Substitutions in a minibinder against a Rhizobium YbhB/YbcL family protein

The target was a YbhB/YbcL family Raf kinase inhibitor-like protein from an unclassified Rhizobium.

Target sequence: MPFLSSSAFANGGPIPKKHTRLGEKIAPALSWSGAPDNVKSFAIVIEDPDAPYGTFRHWGVYNIAPTNNGLQESSDTANGSGLRFSDNNFGNRRYDGPEPPRGHGVHHYHFTVAALDVPNLTVPASAAIEAMWEEAQNQMLAKSSLMGTFQQV

Starting sequence of the 68-residue minibinder: MSEYERQLEVARRIVRELREDPDLNPELLAAARWKLREMAKNLGDRDFRRLMAGFLAAVEDILRELAQ

Modelled complex:
Amino acid sequence: MPFLSSSAFANGGPIPKKHTRLGEKIAPALSWSGAPDNVKSFAIVIEDPDAPYGTFRHWGVYNIAPTNNGLQESSDTANGSGLRFSDNNFGNRRYDGPEPPRGHGVHHYHFTVAALDVPNLTVPASAAIEAMWEEAQNQMLAKSSLMGTFQQV
Amino acid sequence: MSEYERQLEVARRIVRELREDPDLNPELLAAARWKLREMAKNLGDRDFRRLMAGFLAAVEDILRELAQ
């Protein structure tokens, strides 16, 4: 039963070039369901554990309203009230999609949504994704994951 | 092997791998820079941070040479 999904790719399927640094660099649309009734906010992280020097984090979003059940395409560029973006491992407060090195094989990009028991995470505005996600885990009610693949030959 | 020696070995490997990358991949560069910065923070030793700054400077030199 899907909990987190994207209209852009199937779980375990390839991420379209549109959503990578080789294409249009657009954050994909995400949809989720089945959150606990007492959810107070959502947070999202995108992680690549196959990166050469350890897990590489491409996007971190938090303070998503509990009434939301998804994010539209390009949500990282929206100036919507309430959403917060963490510094990704490129050093940007936005979505930076896959651009795995040539010849490193298939990389597995894990999208995770967490339902949180607080309306706002308490982290510095400049916090890296790692610090944001550590705090999200402290407040977590539930989570769901979606995995997409990409490689450069 | 001491923790310092292990971390130096990792840093040398990172710089070597960047020099051997024929296309200079932006994600690889970002990953290397992030890793070296994390190593410098996590040990907290002033002398180690100075050594890691040398490896970060080497990464920046690789970037400058390839931009020519």
């Amino acid at each position: 039963m899907p909990f987190l999904s994207s209209s852009a790719f199937a779980n375990g399927g390839p991420i379209p070039k549109k959503h990578t640094r080789l294409g249009e660099k657009i954050a994909p649309a995400l949809s989720w369901s089945g959150a606990p009734d007492n959810v107070k906010s959502f947070a999202i992280v995108i992680e690549d554990p196959d990166a050469p020097y350890g897990t590489f984090r491409h996007w971190g979003v938090y303070n998503i309203a509990p009434t939301n059940n998804g994010l539209q395409e390009s949500s990282d560029t929206a100036n919507g009230s309430g959403l917060r973006f963490s510094d990704n491992n490129f050093g940007n407060r936005r979505y930076d999609g896959p651009e795995p090195p040539r010849g490193h094989g298939v990389h597995h990009y894990h999208f995770t949504v967490a339902a949180l028991d607080v309306p706002n995470l308490t982290v510095p505005a400049s916090a890296a994704i790692e610090a944001m996600w550590e705090e999200a885990q402290n407040q977590m009610l539930a989570k769901s994951s979606l995995m997409g693949t990409f490689q450069q030959v | 092997m001491s923790e310092y020696e292990r971390q130096l070995e990792v840093a040398r490997r990172i710089v070597r791998e960047l020099r051997e990358d024929p296309d200079l991949n932006p994600e690889l560069l970002a990953a290397a820079r992030w890793k070296l910065r994390e190593m410098a923070k996590n040990l907290g030793d002033r002398d180690f941070r100075r050594l890691m700054a040398g490896f970060l400077a080497a990464v920046e030199d690789i970037l400058r040479e390839l931009a020519q």

All the structures and binding outcomes described here came from computation, and none was measured.

The first variant carried Glu27Tyr/Ala30Met, and its predicted interface was much less stable than that of the starting design. Both positions lay in the binder's second helix. In the parent, Glu27 rested against the target's Phe56, Phe90 and Glu99 and hydrogen-bonded to the Glu99 backbone, despite sitting near the like charge of target Asp48. Binder Ala30 touched the same two phenylalanines. The variant could not be placed reliably on the target. Enlarging two side chains that faced one patch may have crowded it, but neither substitution could be blamed individually.

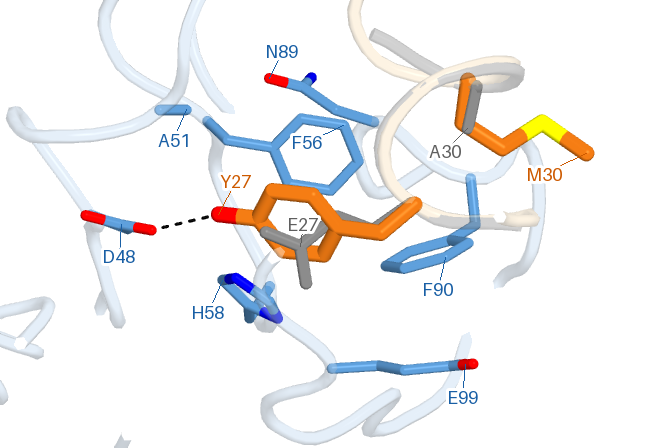
Glu27Tyr/Ala30Met near target Asp48, Phe56, Phe90 and Glu99, with old side chains in gray, new ones in orange and target residues in blue. The close-ups each come from a single predicted structure, whose polar contacts are dashed; some don't hold up in repeat predictions, and the text doesn't count them.

With Glu27Leu, the modelled interaction was essentially undisturbed. Leucine kept the contacts with target Phe56, Phe90 and Glu99, giving up the backbone hydrogen bond while removing the negative charge near target Asp48. The loss and the relief may have roughly cancelled. The binder evidently did not need an acid at this position, and the starting design remained the parent.

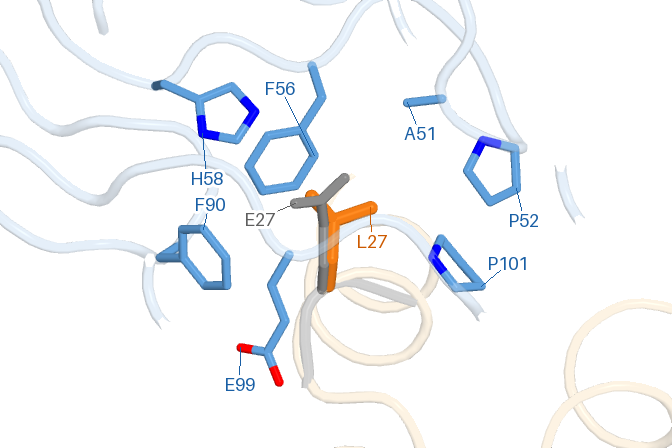
Glu27Leu with target Phe56, His58, Phe90 and Glu99.

The Pro26Val/Glu27Gly form of the binder was predicted to grip the target less tightly. Valine lay against target Glu99 much as proline had, but glycine only grazed that residue and no longer reached Phe56 or Phe90. Elsewhere, binder Asp23 lost its salt bridge to target Arg102, and binder Trp34 lost its packing against target Ala128 and Glu130. Emptying position 27 seemed the likelier cause, particularly as glycine also weakens helices, although the valine could have contributed.

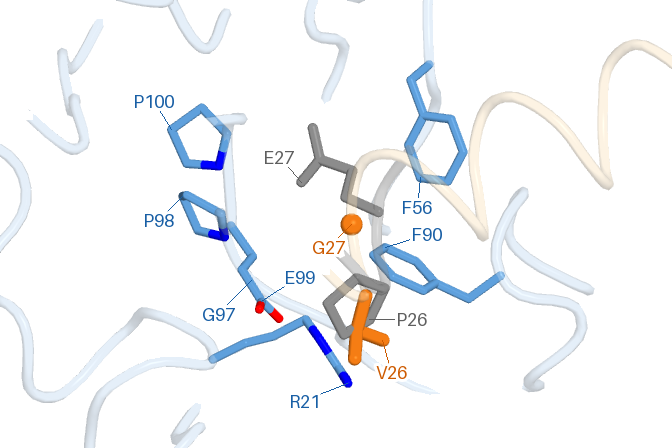
Pro26Val/Glu27Gly with target Arg21, Phe56, Phe90 and Glu99.

Applied to the parent, Arg13Glu was computed to be about neutral for binding. Arg13, in the binder's first helix, had only brushed target Pro52 and Tyr53, and the glutamate made no persistent contact at all. Tolerance of a charge reversal suggested a peripheral position. The salt bridge from binder Asp23 to target Arg102 also disappeared, at no apparent cost. The substitution was not kept.

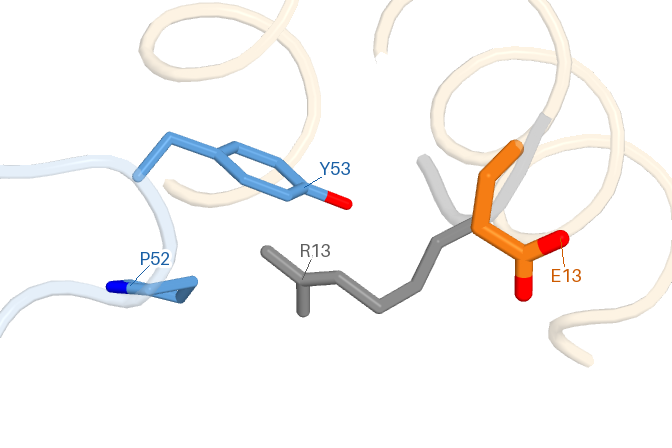
Arg13Glu beside target Pro52 and Tyr53.

Pro26Tyr/Leu28Tyr left the predicted affinity about where it was. At the start of the second helix, Tyr26 exchanged proline's contact with target Glu99 for packing against Arg21 and Phe90. Tyr28 retained leucine's contacts with target Pro52, Tyr53 and Pro101 and extended to His104, while binder Asp23 again lost its salt bridge. There was room for both rings, but touching more of the target brought no net benefit, and the parent stood.

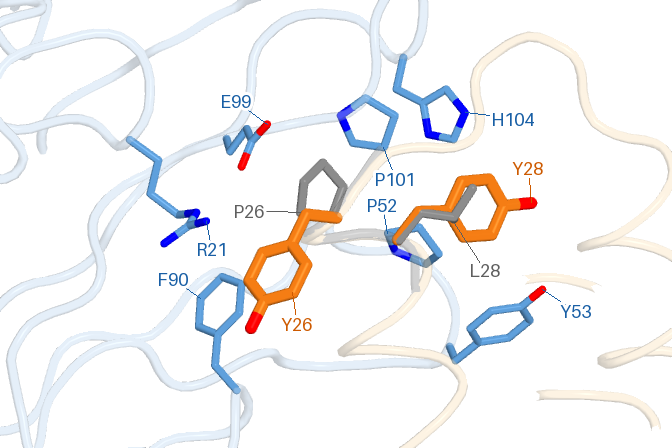
Pro26Tyr/Leu28Tyr with target Arg21, Pro52, Tyr53, Phe90, Pro101 and His104.

When Glu27Asp/Leu28Glu was made, predicted recognition of the target deteriorated sharply. No dependable binding pose emerged, so any explanation had to come from the parent. Aspartate shortened the side chain lying against target Phe56 and Phe90 while keeping its charge, and glutamate put another charge where leucine had met the largely nonpolar surface of target Pro52, Tyr53 and Pro101. Burying carboxylates without partners is costly, especially near acids such as the target's Asp48 and Glu99. Either substitution, or both, could have been responsible.

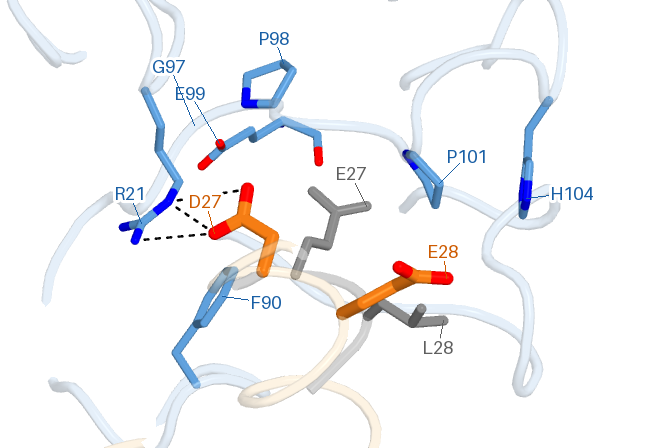
Glu27Asp/Leu28Glu with target Phe90, Glu99, Pro101 and His104.

After Ala30Gly, the modelled interface was far less stable. The substitution removed just a methyl group, the one lying against target Phe56 and Phe90, yet the binder no longer had a well-defined position on the target. That methyl probably filled a snug hydrophobic space, and swapping a strong helix former for flexible glycine may also have loosened the main binding helix. Alanine stayed.

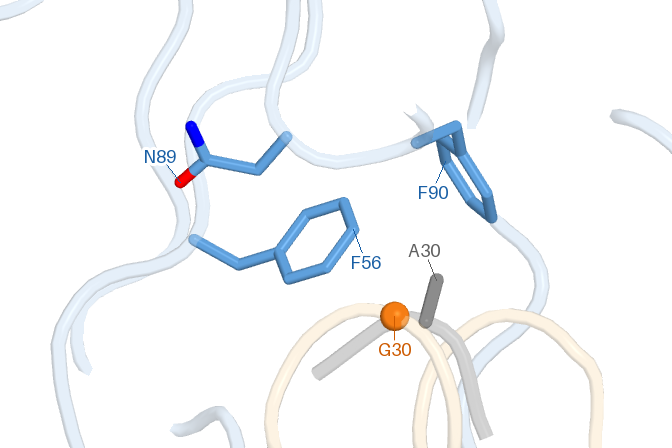
Ala30Gly facing target Phe56, Asn89 and Phe90.

Pro26Glu reinforced the predicted interaction. Where proline had simply rested on target Glu99, the glutamate formed a salt bridge with target Arg21. The gain came despite the nearby like charge of Glu99 and the loss of a hydrogen bond from binder Glu17 to target Tyr53. Tyrosine had also reached Arg21 in an earlier double substitution, without net benefit, so charge pairing was the likely advantage. Glutamate is also well suited to the first turn of a helix. This variant became the parent.

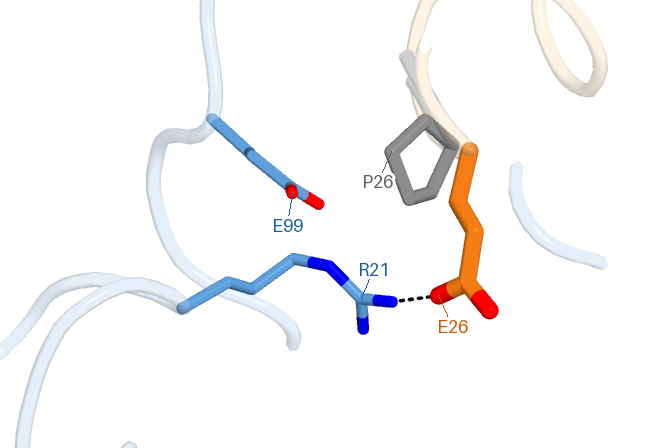
Pro26Glu between target Arg21 and Glu99.

The Leu28Tyr form of this new parent was expected to hold the target about as tightly as before. Tyrosine preserved the packing on target Pro52, Tyr53 and Pro101 and added His104, and binder Glu17 recovered its hydrogen bond to Tyr53. Leucine apparently covered the useful part of this surface already, and it was retained.

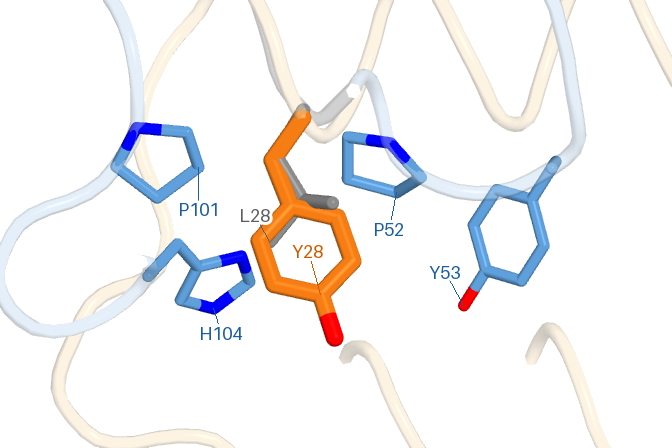
Leu28Tyr with target Pro52, Tyr53, Pro101 and His104.

On the same parent, Leu28Ala disfavored binding in the model. Alanine lost touch with target Pro52 and made only glancing contact with Tyr53 and Pro101. The binder's Glu17 hydrogen bond to target Tyr53 returned, and its Trp34 packed against target Asn88, but these did not compensate. Taken with the tyrosine result, this suggested that position 28 needed enough hydrophobic bulk to cover the patch, with some freedom in its shape.

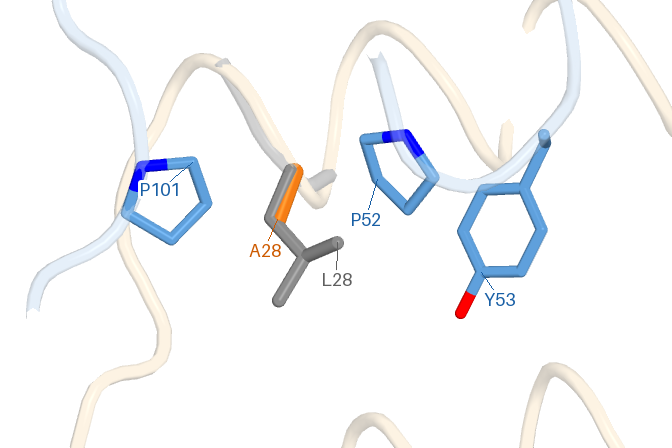
Leu28Ala with target Pro52, Tyr53 and Pro101.

Leu18Glu lowered the predicted affinity severely. Leu18, in the first helix, had made only marginal contact with target Tyr53, yet the variant gave no trustworthy pose. So small a contact did not explain so large a loss. The leucine may have helped hold the binder's own helices together, a role that a charged side chain would fill poorly.

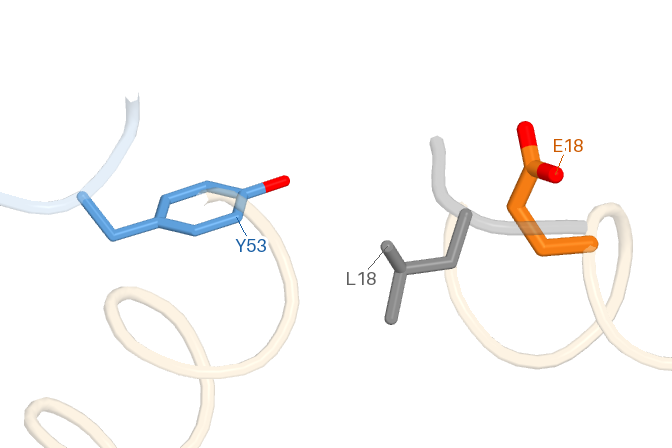
Leu18Glu near target Tyr53, with the variant superimposed on the earlier design's pose.

Once Asn25Asp was introduced, computed recognition fell off steeply. Asn25, in the loop leading into the second helix, had hydrogen-bonded to the backbone of target Glu99. Aspartate still touched that residue but lost the bond and brought a negative charge close to its carboxylate. The two side chains are almost the same shape, so the likely explanation was chemical: an amide can donate a hydrogen bond to a backbone carbonyl, whereas a carboxylate cannot and is also repelled by a neighboring acid.

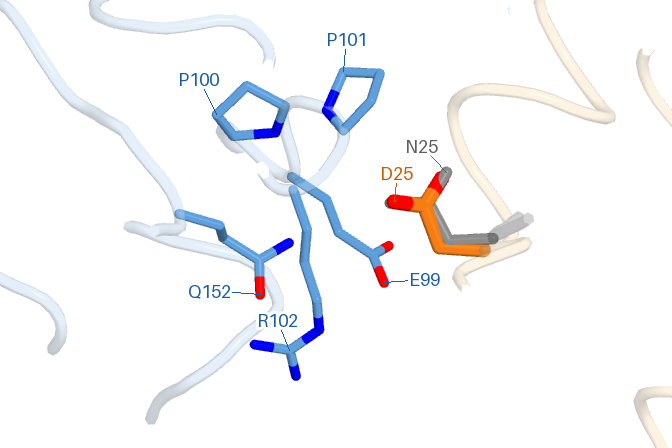
Asn25Asp beside target Glu99, Pro100, Pro101 and Arg102.

With Ile14Val/Leu18Phe, the predicted interface was much less stable. Valine still packed against target Tyr53, as isoleucine had, while phenylalanine lost even the faint contact made by Leu18. Binder Ala31 gained a contact with Tyr53. These modest shifts did not account for the size of the drop. Altered packing within the binder was a possibility, consistent with Leu18Glu, but the effects of the two first-helix substitutions could not be separated.

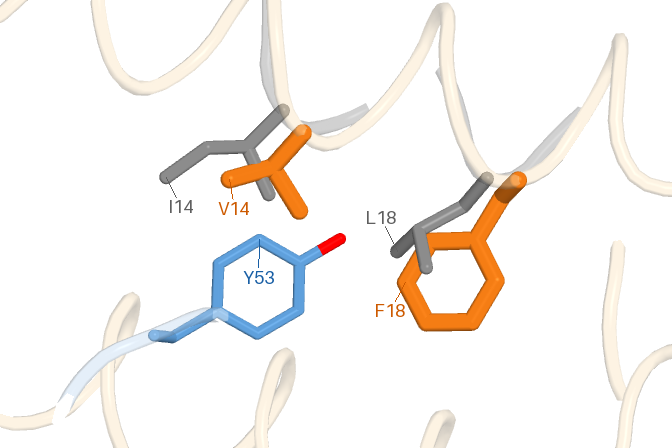
Ile14Val/Leu18Phe next to target Tyr53.

Glu27Phe strengthened the modelled interaction. The ring kept glutamate's contacts with target Phe56, Phe90 and Glu99 and also reached Ala51, Pro52, His58, Pro101 and His107. The charge near target Asp48 was gone, and residue 27 hydrogen-bonded to Glu99 through its own backbone. Binder Asn25 gained packing on Glu99, while binder Trp34 lost its packing on target Ala128 and Glu130.

Since leucine had also removed the charge without improving the prediction, the benefit probably came from filling this aromatic-lined pocket more completely. The earlier Glu27Tyr/Ala30Met result could have reflected the extra hydroxyl, the methionine or both. Phe27 was carried forward alongside Glu26.

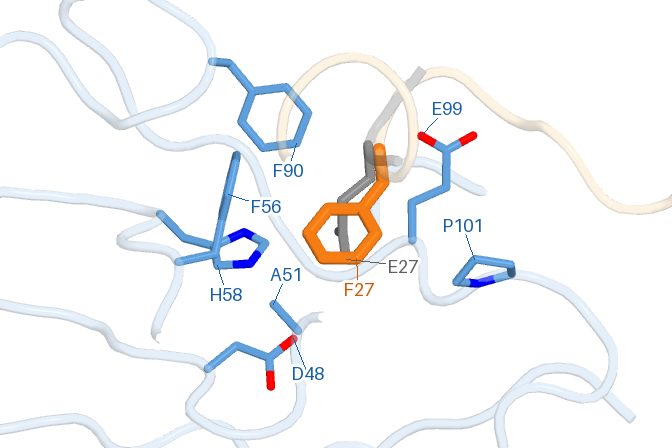
Glu27Phe among target Asp48, Ala51, Phe56, His58, Phe90, Glu99 and Pro101.

The Asp23Lys form was predicted to bind about as tightly as its parent. By this stage Asp23, in the binder's loop, merely rested against target Arg102 without a salt bridge, and lysine did the same. Binder Asn25 lost its packing against target Glu99. Indifference to a charge reversal agreed with the earlier signs that pairing with Arg102 mattered little. Aspartate was retained.

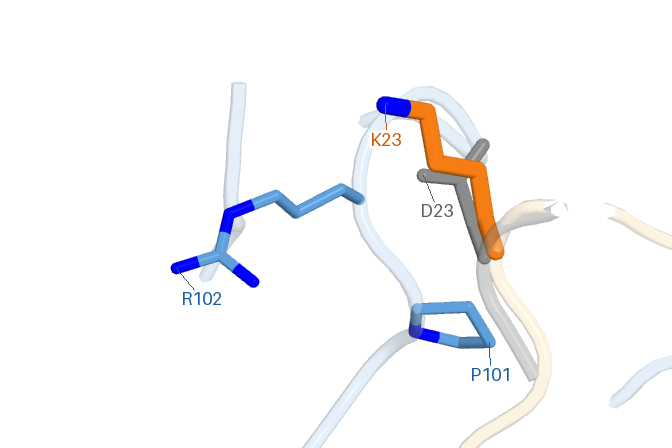
Asp23Lys beside target Pro101 and Arg102.

Applied to the parent containing Phe27, Leu28Tyr was roughly neutral for predicted binding. Leucine here contacted target Pro52 and Tyr53, and tyrosine added Pro101 and His104, with binder Glu17 regaining its hydrogen bond to Tyr53. As before, the wider footprint gave no clear advantage, and the parent was unchanged.

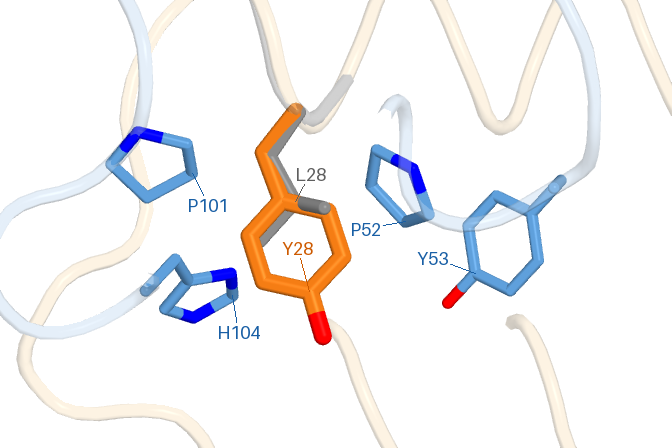
Leu28Tyr in the Phe27 background, with target Pro52, Tyr53, Pro101 and His104.

Leu28Tyr/Ala31Ser raised the predicted affinity. Tyr28 made the same contacts as in the preceding variant, and the binder's Glu17 hydrogen bond was again present. One helical turn along, Ser31 kept alanine's contact with target Phe56, added Pro52 and formed a hydrogen bond to the backbone of Tyr53. Because Leu28Tyr alone had been neutral on this parent, the comparison pointed to the serine, whose small hydroxyl probably satisfied a backbone group without crowding the interface. Serine was not tested with Leu28, so it may have depended on the tyrosine. Both substitutions passed into the new parent.

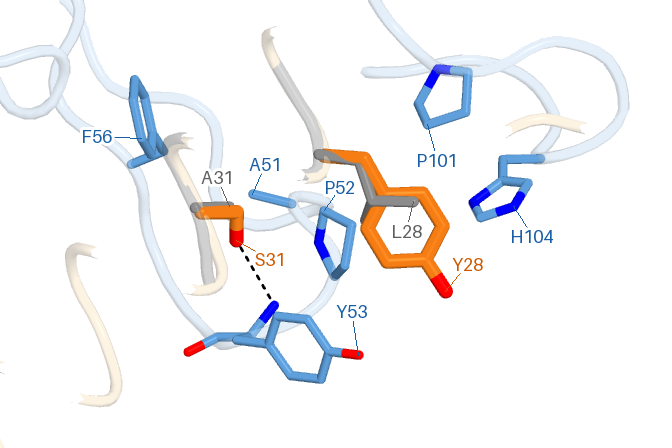
Leu28Tyr/Ala31Ser with target Pro52, Tyr53, Phe56, Pro101 and His104.

With Asp21Glu, modelled recognition continued essentially unaltered. This binder loop residue hydrogen-bonded to target His104 in both forms, and the longer glutamate also packed against it. Binder Asp23 gained a hydrogen bond to the backbone of target Arg102, while binder Trp34 lost contact with target Gly54. Either acid seemed able to serve at this edge of the interface, and the substitution was not adopted.

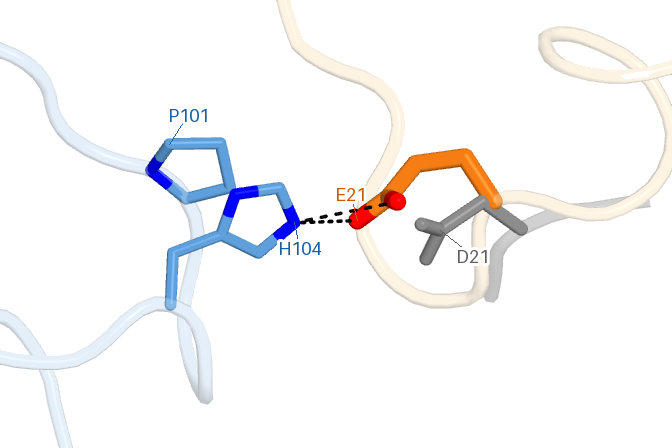
Asp21Glu near target Pro101 and His104.

The best design overall therefore carried Pro26Glu/Glu27Phe/Leu28Tyr/Ala31Ser. It was predicted to bind far better than the starting design, with a confidently modelled interface.

Final sequence: MSEYERQLEVARRIVRELREDPDLNEFYLASARWKLREMAKNLGDRDFRRLMAGFLAAVEDILRELAQ

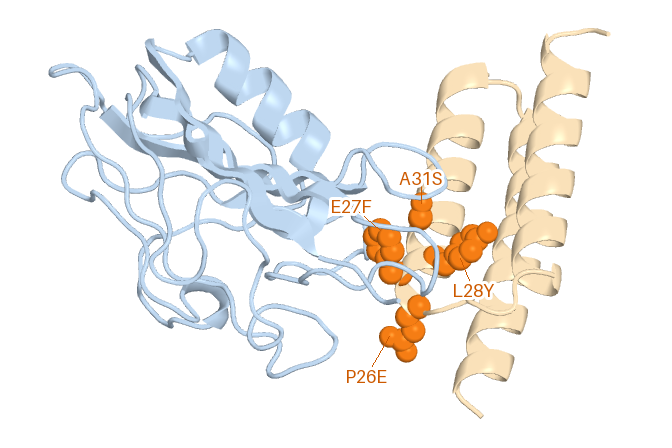
The final complex, with the target in pale blue, the binder in pale orange and the side chains that differ from the starting design as orange spheres.

For this target, the predictions favored an interface centered on the binder's second helix and the loop entering it. Position 27 did best with phenylalanine in the pocket lined by target Phe56, His58, Phe90 and Pro101, and position 30 with alanine against the two phenylalanines. Position 28 needed a sizeable side chain, leucine or tyrosine, over target Pro52 and Tyr53. The favored polar residues each had a specific partner on the target: Asn25 the Glu99 backbone, Glu26 the charge of Arg21, and Ser31, alongside Tyr28, the Tyr53 backbone. Binder Trp34 hydrogen-bonded to target Glu130 in both the starting and final designs, but its importance was never tested by substitution.

The predictions argued against an acid at binder position 25, glycine at 30, alanine at 28 and glutamate at 18, where the native leucine was best left alone together with Ile14. Paired substitutions also cautioned against emptying position 27, enlarging 27 and 30 together, or placing acids at both 27 and 28. Positions 13, 21 and 23 tolerated the changes tried but offered no predicted gain.